Biochemist: The target is an NlpC/P60 family protein from Bradyrhizobium erythrophlei.

Target sequence: MRKTVCTVTLLLLASPQAQAHPHHHHRHQFLNAMASFNGDVQMDERIVSSRPSGCPHAFCGCEASLFRFGRIIPQLNLASNWRRFPHGAPAPGMAAVRSGHVMILQSQVARDIWYVHDGNSGGHVTREHPRSIAGYTIVDPGSASFALR

Starting minibinder: MSEAARRRFLERNFDRFRALLRARGIPDLTDKKTRVGLEILYDEVNDERAARGLPPTDDPDAIFAFAFD

A model of the two together, with the target as the first chain:
Amino acid sequence: MRKTVCTVTLLLLASPQAQAHPHHHHRHQFLNAMASFNGDVQMDERIVSSRPSGCPHAFCGCEASLFRFGRIIPQLNLASNWRRFPHGAPAPGMAAVRSGHVMILQSQVARDIWYVHDGNSGGHVTREHPRSIAGYTIVDPGSASFALR
Amino acid sequence: MSEAARRRFLERNFDRFRALLRARGIPDLTDKKTRVGLEILYDEVNDERAARGLPPTDDPDAIFAFAFD
């Protein structure tokens, strides 16, 4: 007589201790990106400025507005409000948005990796550097007047 | 996260990162591309931690687990 105990394992899947985040997904995207580096594109990191005059302490949205539009747009100081622009595929001049952060795409470096204008990118500075856009929503701020609605 | 801490992590962990990439079949990156990849990994890990309300980390075991485990 053979005893099968496989059914007990199914009850453990309801455990609240299960992995909350898809580390497996991020691992595959990162390794795929590393395999896809393009030879002669800009990838040098530059610290280009600090918090602009007139921007709040959390200044990524404010810096993105200054860079993309040449002015502060107070409604866009909140990074999540950038999601109101039409969504689209990554391209130069598009914005990448996630909870609490927004940055402007400049040129593609590799699969899912873009050279970006990245306000408040650590150390309270604006950096131009390569970043992964995995997990970001990509929006088109070039759609005139959408943010004014 | 401080710029000095980030720079120290990058300097100390370059060779280990290259070895991990080679083990995953990615052996042909120049030193520049290898450094850029490590910068991206450091930044992505600490962005995910910030999104979860966790303090930043410069622990190489935690950072490399994100990409290689």
């Amino acid at each position: 007589m053979r005893k099968t105990v496989c059914t007990v394992t199914l009850l453990l899947l309801a455990s609240p201790q299960a992995q909350a985040h898809p580390h497996h997904h991020h691992r595959h995207q990162f390794l795929n990106a590393m395999a896809s580096f393009n030879g002669d594109v800009q990838m040098d990191e530059r610290i280009v400025s600090s918090r602009p005059s007139g921007c709040p302490h959390a200044f990524c949205g404010c810096e993105a507005s200054l860079f993309r539009f040449g002015r502060i747009i107070p409604q866009l100081n909140l990074a999540s409000n950038w999601r109101r622009f039409p969504h689209g595929a990554p391209a130069p001049g598009m914005a990448a948005v996630r909870s609490g952060h927004v940055m402007i795409l400049q040129s593609q470096v590799a699969r899912d990796i873009w050279y970006v204008h990245d306000g408040n990118s650590g150390g309270h500075v604006t950096r131009e550097h390569p970043r992964s856009i995995a997990g970001y929503t990509i929006v088109d701020p070039g759609s005139a007047s959408f943010a004014l609605r | 996260m401080s710029e000095a801490a980030r720079r120290r992590f990058l300097e100390r962990n370059f060779d280990r990162f290259r070895a991990l990439l080679r083990a995953r079949g990615i052996p042909d990156l120049t030193d520049k591309k290898t450094r850029v990849g490590l910068e991206i990994l450091y930044d992505e890990v600490n962005d995910e931690r910030a999104a979860r309300g966790l303090p930043p980390t410069d622990d190489p075991d935690a950072i490399f687990a994100f990409a290689f485990d």

What is the site like?

Structural biologist: The target offers a helical face with Phe30, Leu31 and Met34, a loop with Phe37, Met43, Asp44 and Glu45, and strands bearing Ile113, Pro130 and several arginines. All structures and binding changes here come from prediction, not from experiment.

Biochemist: Mutations are all in the binder, and each design is compared with the baseline, the best so far. What about isoleucine 40 to arginine with leucine 41 to phenylalanine, in helix 2?

Structural biologist: That design ranks far lower. The original pair rests against the target's Phe30, with Ile40 also reaching Ile113 and Pro130. The variant cannot be placed reliably, perhaps because this greasy patch rejects added charge or bulk.

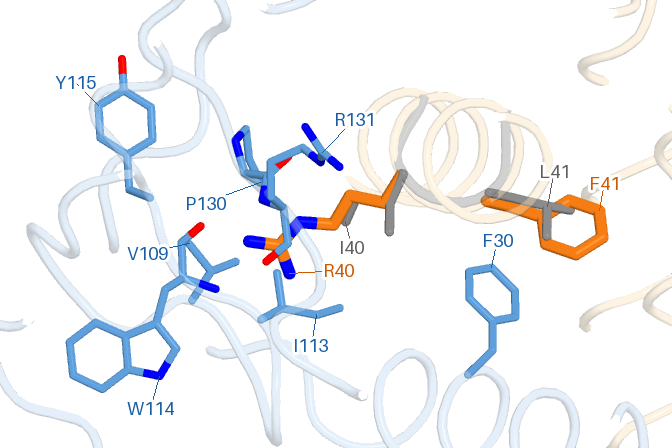
Isoleucine 40 to arginine and leucine 41 to phenylalanine, overlaid on the baseline pose near the target's Phe30 and Pro130, with old side chains gray, new ones orange and target residues blue. The close-ups each come from a single predicted structure, whose polar contacts are dashed; the description keeps to bonds found in a majority of the models.

Biochemist: Lysine 32 to tyrosine and aspartate 43 to alanine, in the same helix?

Structural biologist: It ranks worse. Tyr32 hydrogen-bonds to the target's Met43 backbone and Asp44, but gives up lysine's salt bridge to Asp44. Ala43 still touches the target's Arg131 and removes a like charge near Glu45. The lost bridge may outweigh those gains.

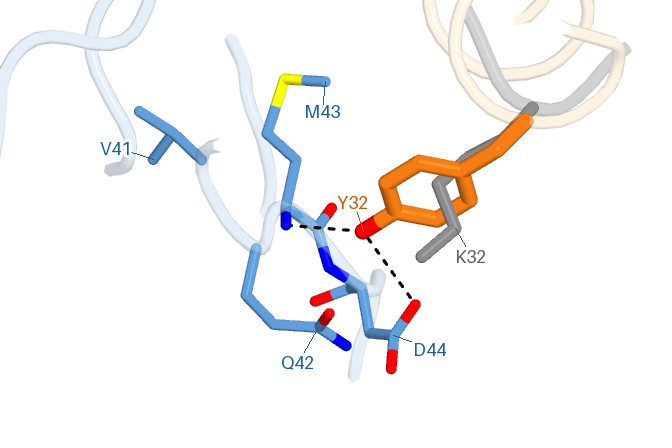
Lysine 32 to tyrosine, beside the target's Met43 and Asp44.

Biochemist: Glutamate 3 to arginine in helix 1, with glutamate 39 to methionine in helix 2?

Structural biologist: The ranking holds about level, so the baseline stays. Both glutamates sat near the target's negative Glu45, and Glu3 paired with Arg127. Arg3 meets the target's Ile47 and Gly122 instead, Met39 makes little contact, and the binder's Asp43 takes over Arg127, possibly compensating.

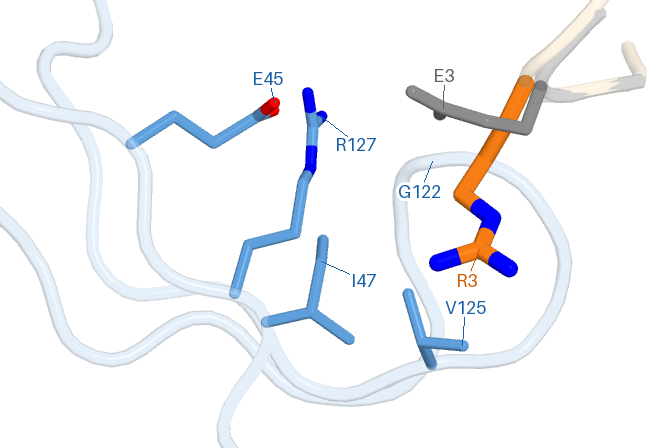
Glutamate 3 to arginine, near the target's Ile47, Gly122 and Arg127.

Biochemist: Leucine 41 to valine, alone?

Structural biologist: It is predicted to be harmless, but brings no gain. Valine still reaches the target's Phe30, so a smaller hydrophobic group seems sufficient.

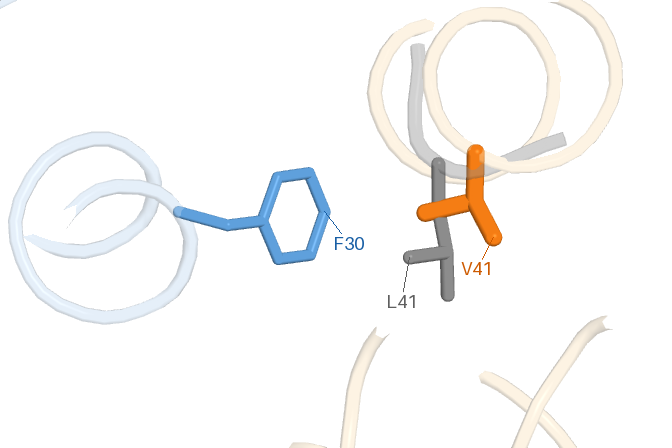
Leucine 41 to valine, beside the target's Phe30.

Biochemist: Glutamate 44 to aspartate and glutamate 48 to tyrosine, further along helix 2?

Structural biologist: They rank about even with the baseline. Position 44 only grazes the target either way. Tyr48 trades a salt bridge with the target's Arg98 for contact with His26, suggesting that bridge is replaceable.

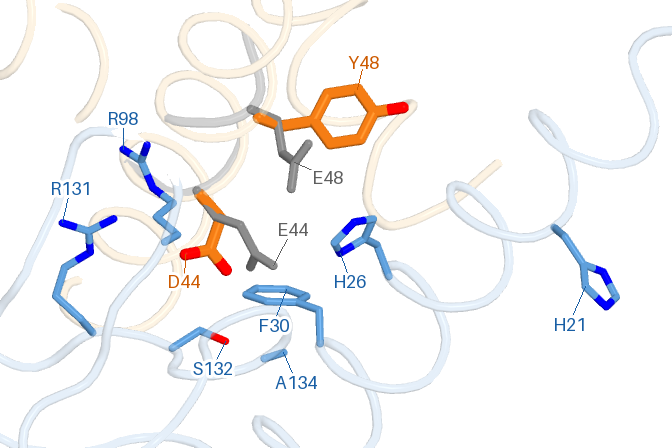
Glutamate 44 to aspartate and glutamate 48 to tyrosine, near the target's His26, Arg98 and Ser132.

Biochemist: And lysine 32 to tyrosine together with leucine 41 to phenylalanine?

Structural biologist: This comes out far behind in the prediction, with no dependable binding mode. Lys32's bridge to the target's Asp44 is removed, and a ring replaces the leucine beside Phe30. Both designs containing Phe41 fall sharply, which suggests crowding, though it never appears alone.

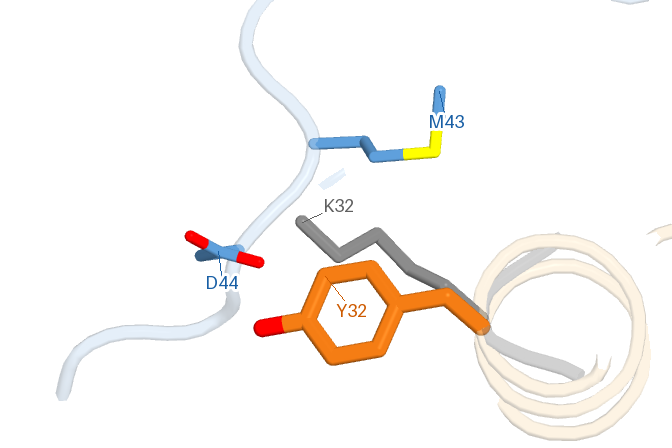
Lysine 32 to tyrosine, overlaid on the baseline pose by the target's Met43 and Asp44.

Biochemist: Leucine 21 to phenylalanine in helix 1, plus glutamate 48 to histidine?

Structural biologist: The pair ranks lower. Phe21 spreads from the target's Met34 onto Phe30 and Leu31, while His48 lets go of Arg98. The binder's Ile26 also loses Met34, and its Lys32 loses the bridge to Asp44, so the larger ring may displace its neighbours.

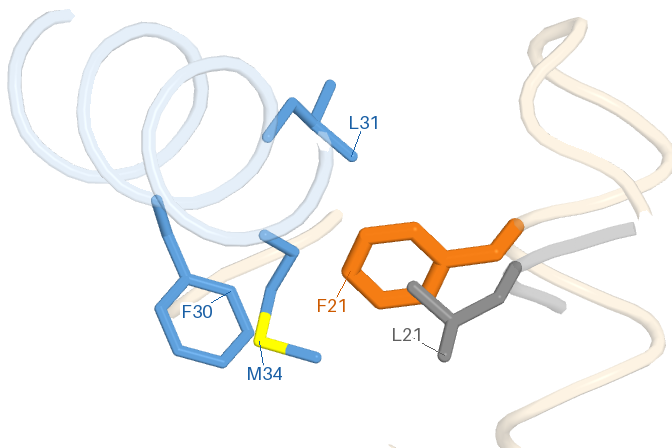
Leucine 21 to phenylalanine, against the target's Phe30, Leu31 and Met34.

Biochemist: Isoleucine 26 to leucine in the first loop, with alanine 51 to serine in helix 2?

Structural biologist: The ranking hardly moves. Position 26 shifts from the target's Leu31 and Met34 to Ala35, still a nonpolar partner. Ala51 only brushed the target's Arg98, so serine has little to lose.

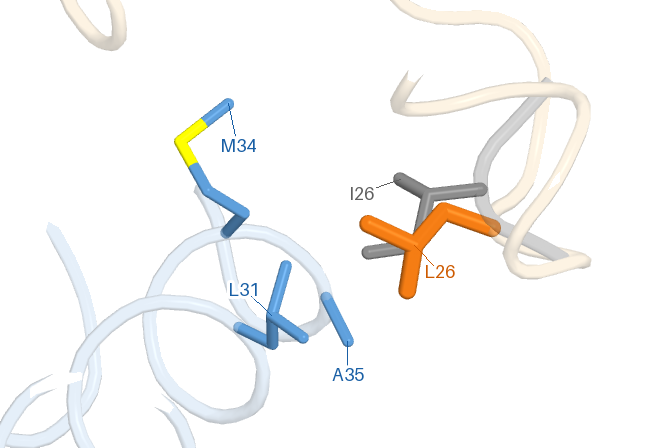
Isoleucine 26 to leucine, near the target's Leu31, Met34 and Ala35.

Biochemist: Valine 36 to phenylalanine and isoleucine 40 to leucine, both in helix 2?

Structural biologist: That design is predicted to bind far worse. Val36 nestles among the target's Phe37, Met43 and Pro130, one turn from Ile40. The variant has no trustworthy placement. Both replacements are hydrophobic, so size or shape is the likely problem.

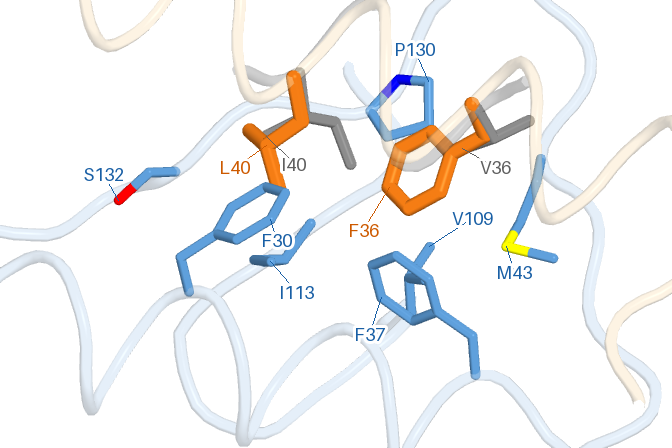
Valine 36 to phenylalanine and isoleucine 40 to leucine, near the target's Phe37, Met43 and Pro130.

Biochemist: Glutamate 3 to tyrosine with glutamate 48 to aspartate?

Structural biologist: It ranks much the same. The salt bridges from these positions to the target's Arg127 and Arg98 both go, while the binder's Asp43 again picks up Arg127. These charge pairs seem easily rearranged.

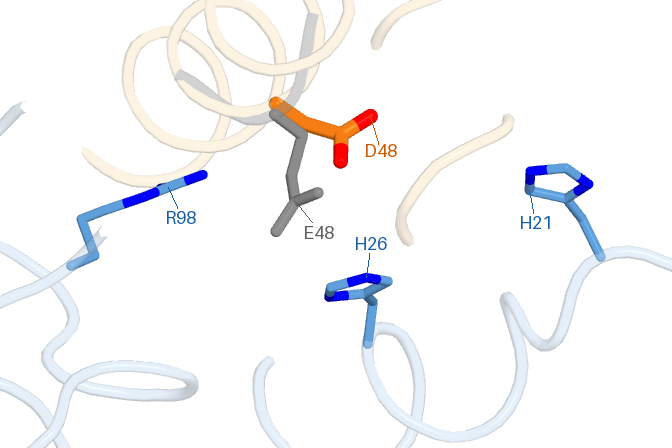
Glutamate 48 to aspartate, near the target's His26 and Arg98.

Biochemist: Lysine 33 to glutamate, in helix 2?

Structural biologist: That ranks higher and becomes the baseline. Glutamate keeps lysine's contacts with the target's Phe37 and Met43 and adds a hydrogen bond to the Gly39 backbone. A carboxylate can accept a bond from a backbone amide, as lysine cannot, which may explain the gain.

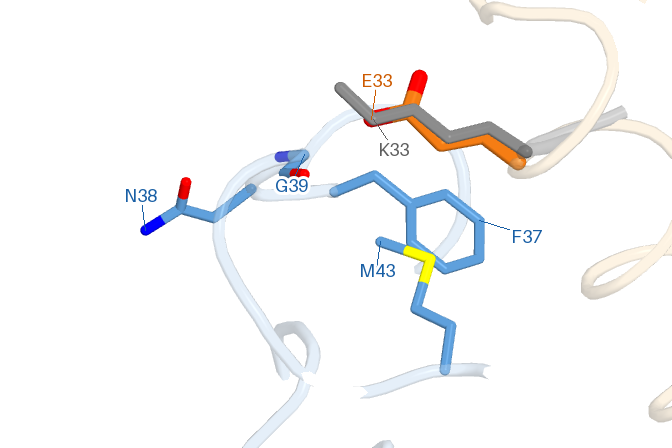
Lysine 33 to glutamate, beside the target's Phe37, Gly39 and Met43.

Biochemist: On that background, aspartate 47 to asparagine, also in helix 2?

Structural biologist: The prediction is about unchanged, so Asp47 stays. Asparagine loses a salt bridge to the target's Arg131 and a hydrogen bond to Tyr136, but the binder's Asp43 now pairs with Arg131, perhaps covering the loss.

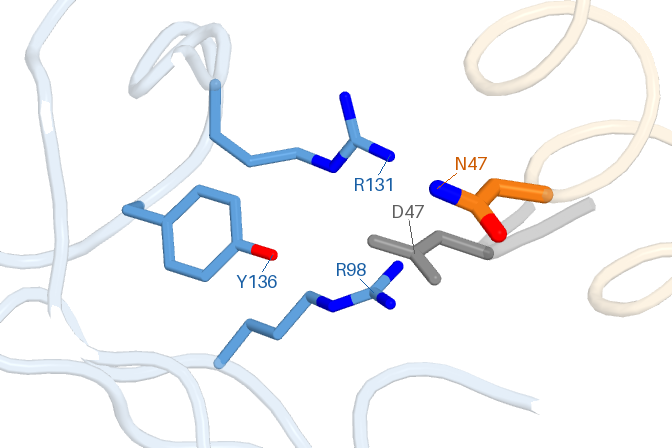
Aspartate 47 to asparagine, near the target's Arg98, Arg131 and Tyr136.

Biochemist: Arginine 24 to asparagine in helix 1, with isoleucine 40 to valine?

Structural biologist: This design comes out ahead in the prediction, and both mutations join the baseline. Asn24 keeps contact with the target's Leu31 and hydrogen-bonds to Arg27, a more natural partner for an amide than for another positive charge. Val40 retains the target's Ile113 and Pro130 and adds Ser132. Either could be responsible. The binder's Glu33 loses its bond to Gly39, so that bond appears dispensable.

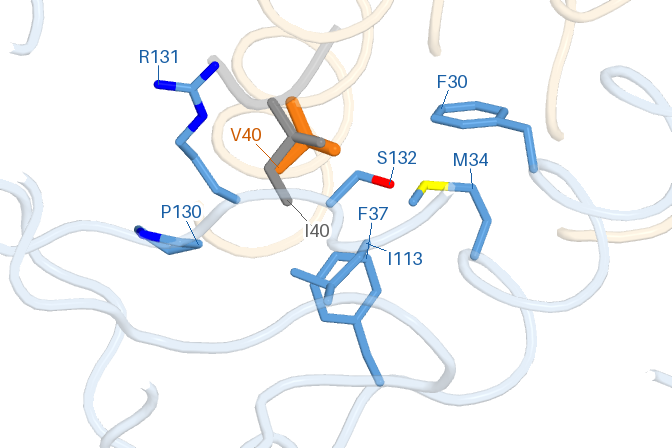
Isoleucine 40 to valine, by the target's Ile113, Pro130 and Ser132.

Biochemist: Glutamate 33 to glutamine, and aspartate 69 to alanine at the C-terminus?

Structural biologist: They rank level with the baseline and are not kept. Gln33 lies against the target's Phe37 and Met43 as glutamate did, so negative charge seems optional there. Asp69 made little contact, while Ala69 forms backbone hydrogen bonds with the target's His24 and Arg27.

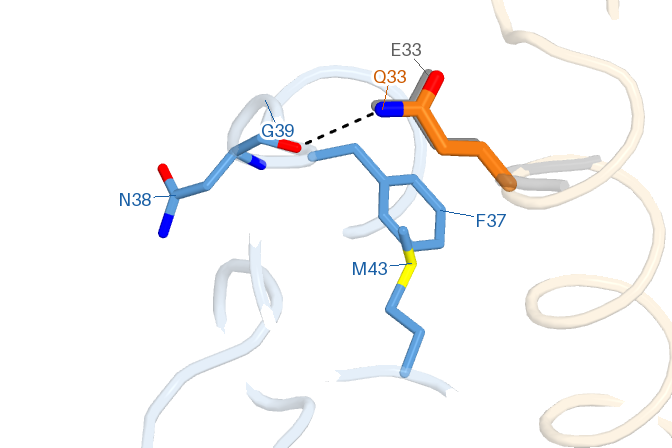
Glutamate 33 to glutamine, beside the target's Phe37 and Met43.

Biochemist: Glutamate 44 to serine, with phenylalanine 66 to leucine in helix 3?

Structural biologist: Together they are predicted to be about neutral. Ser44 loses glutamate's hydrogen bond to the target's Ser132, and Leu66 loses the ring's contact with His26. Neither interaction looks essential.

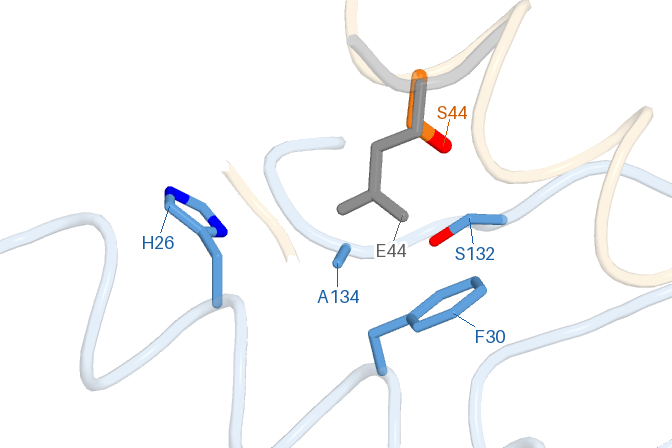
Glutamate 44 to serine, near the target's Phe30 and Ser132.

Biochemist: Glutamate 44 to methionine with glutamate 48 to aspartate?

Structural biologist: The design ranks better, and both mutations carry forward. Met44 gives up the hydrogen bond but lies against the target's Ser132 and Phe30, while Asp48 has no lasting contact. A flexible hydrophobic chain beside that ring is a plausible reason, though methionine is not tested alone.

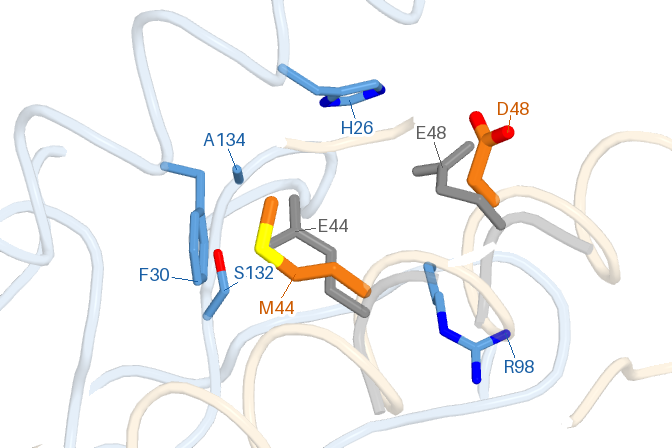
Glutamate 44 to methionine and glutamate 48 to aspartate, near the target's Phe30, Arg98 and Ser132.

Biochemist: Leucine 21 to tryptophan and lysine 32 to glutamate?

Structural biologist: This one ranks far worse, and no convincing complex emerges. Tryptophan may be too large for leucine's place against the target's Met34, and Glu32 would face Asp44 with a like charge where lysine made a salt bridge.

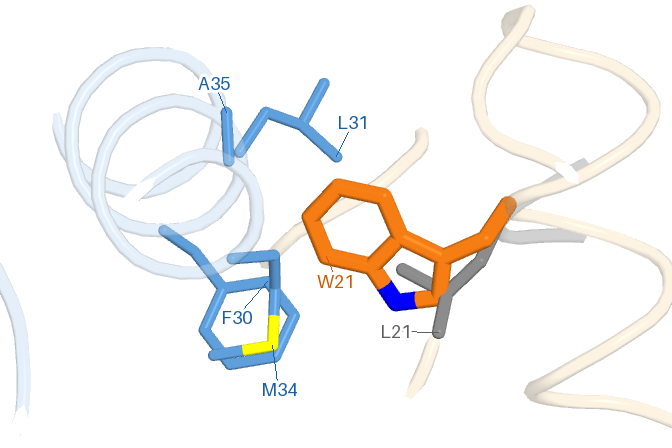
Leucine 21 to tryptophan, overlaid on the baseline pose near the target's Leu31 and Met34.

Biochemist: Glutamate 3 to serine and phenylalanine 17 to methionine, in helix 1?

Structural biologist: There is no real change in rank, so the baseline stands. Ser3 swaps the salt bridge with the target's Arg127 for a hydrogen bond. Met17 covers the target's Phe30 as phenylalanine did, and the binder's Phe68 gains contact with that ring as Met44 loses it.

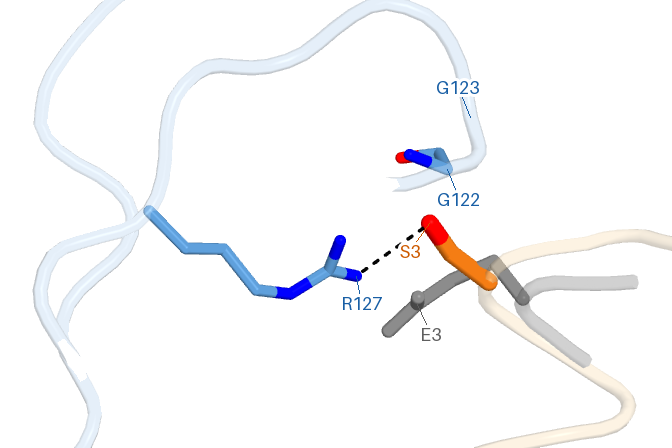
Glutamate 3 to serine, beside the target's Arg127.

Biochemist: Phenylalanine 66 to glutamate?

Structural biologist: It is predicted to be harmful. The ring lay against the target's His26, whereas glutamate only skims His26 and Arg27. Leucine also lost that contact without evident cost, so the charge or loss of hydrophobic character is the likelier cause.

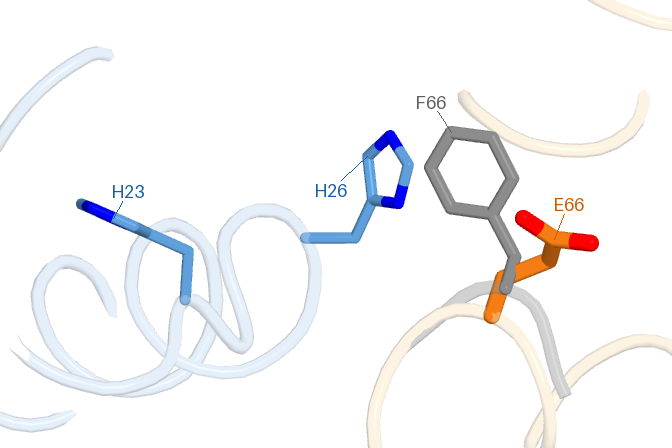
Phenylalanine 66 to glutamate, near the target's His23 and His26.

Biochemist: Which design is best overall?

Structural biologist: The one combining Asn24, Glu33, Val40, Met44 and Asp48. It ranks far higher than the start, with a confidently predicted interface.

Final sequence: MSEAARRRFLERNFDRFRALLRANGIPDLTDKETRVGLEVLYDMVNDDRAARGLPPTDDPDAIFAFAFD

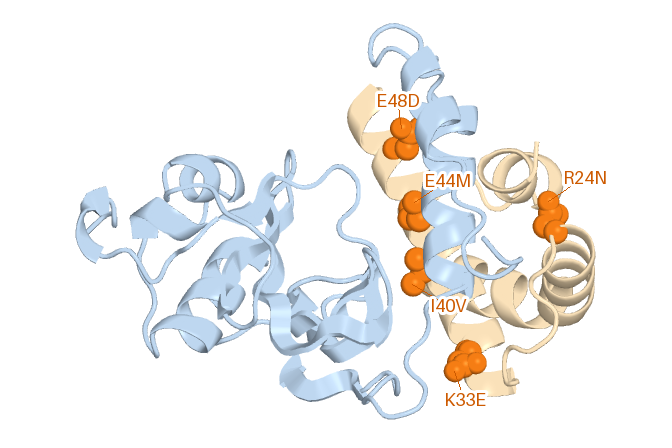
The final complex, target pale blue and binder pale orange, with side chains that differ from the start as orange spheres.

Biochemist: So what does this target want from a binder?

Structural biologist: The predictions favor compact hydrophobic side chains at binder positions 36, 40 and 41, over the target's Phe37, Pro130 and Phe30, with methionine at 44 alongside. Nonpolar residues at 17, 21, 26 and 66 complete the cover of the target's helical face. Among polar residues, they favor lysine at 32 opposite the target's Asp44, glutamate or glutamine at 33, and possibly asparagine at 24 by Arg27. Salt bridges from binder positions 3, 47 and 48 look negotiable.

Avoid glutamate at 66. On the evidence of paired mutations, also avoid replacing Lys32, placing aromatic rings at 21, 36 or 41, or putting arginine at 40.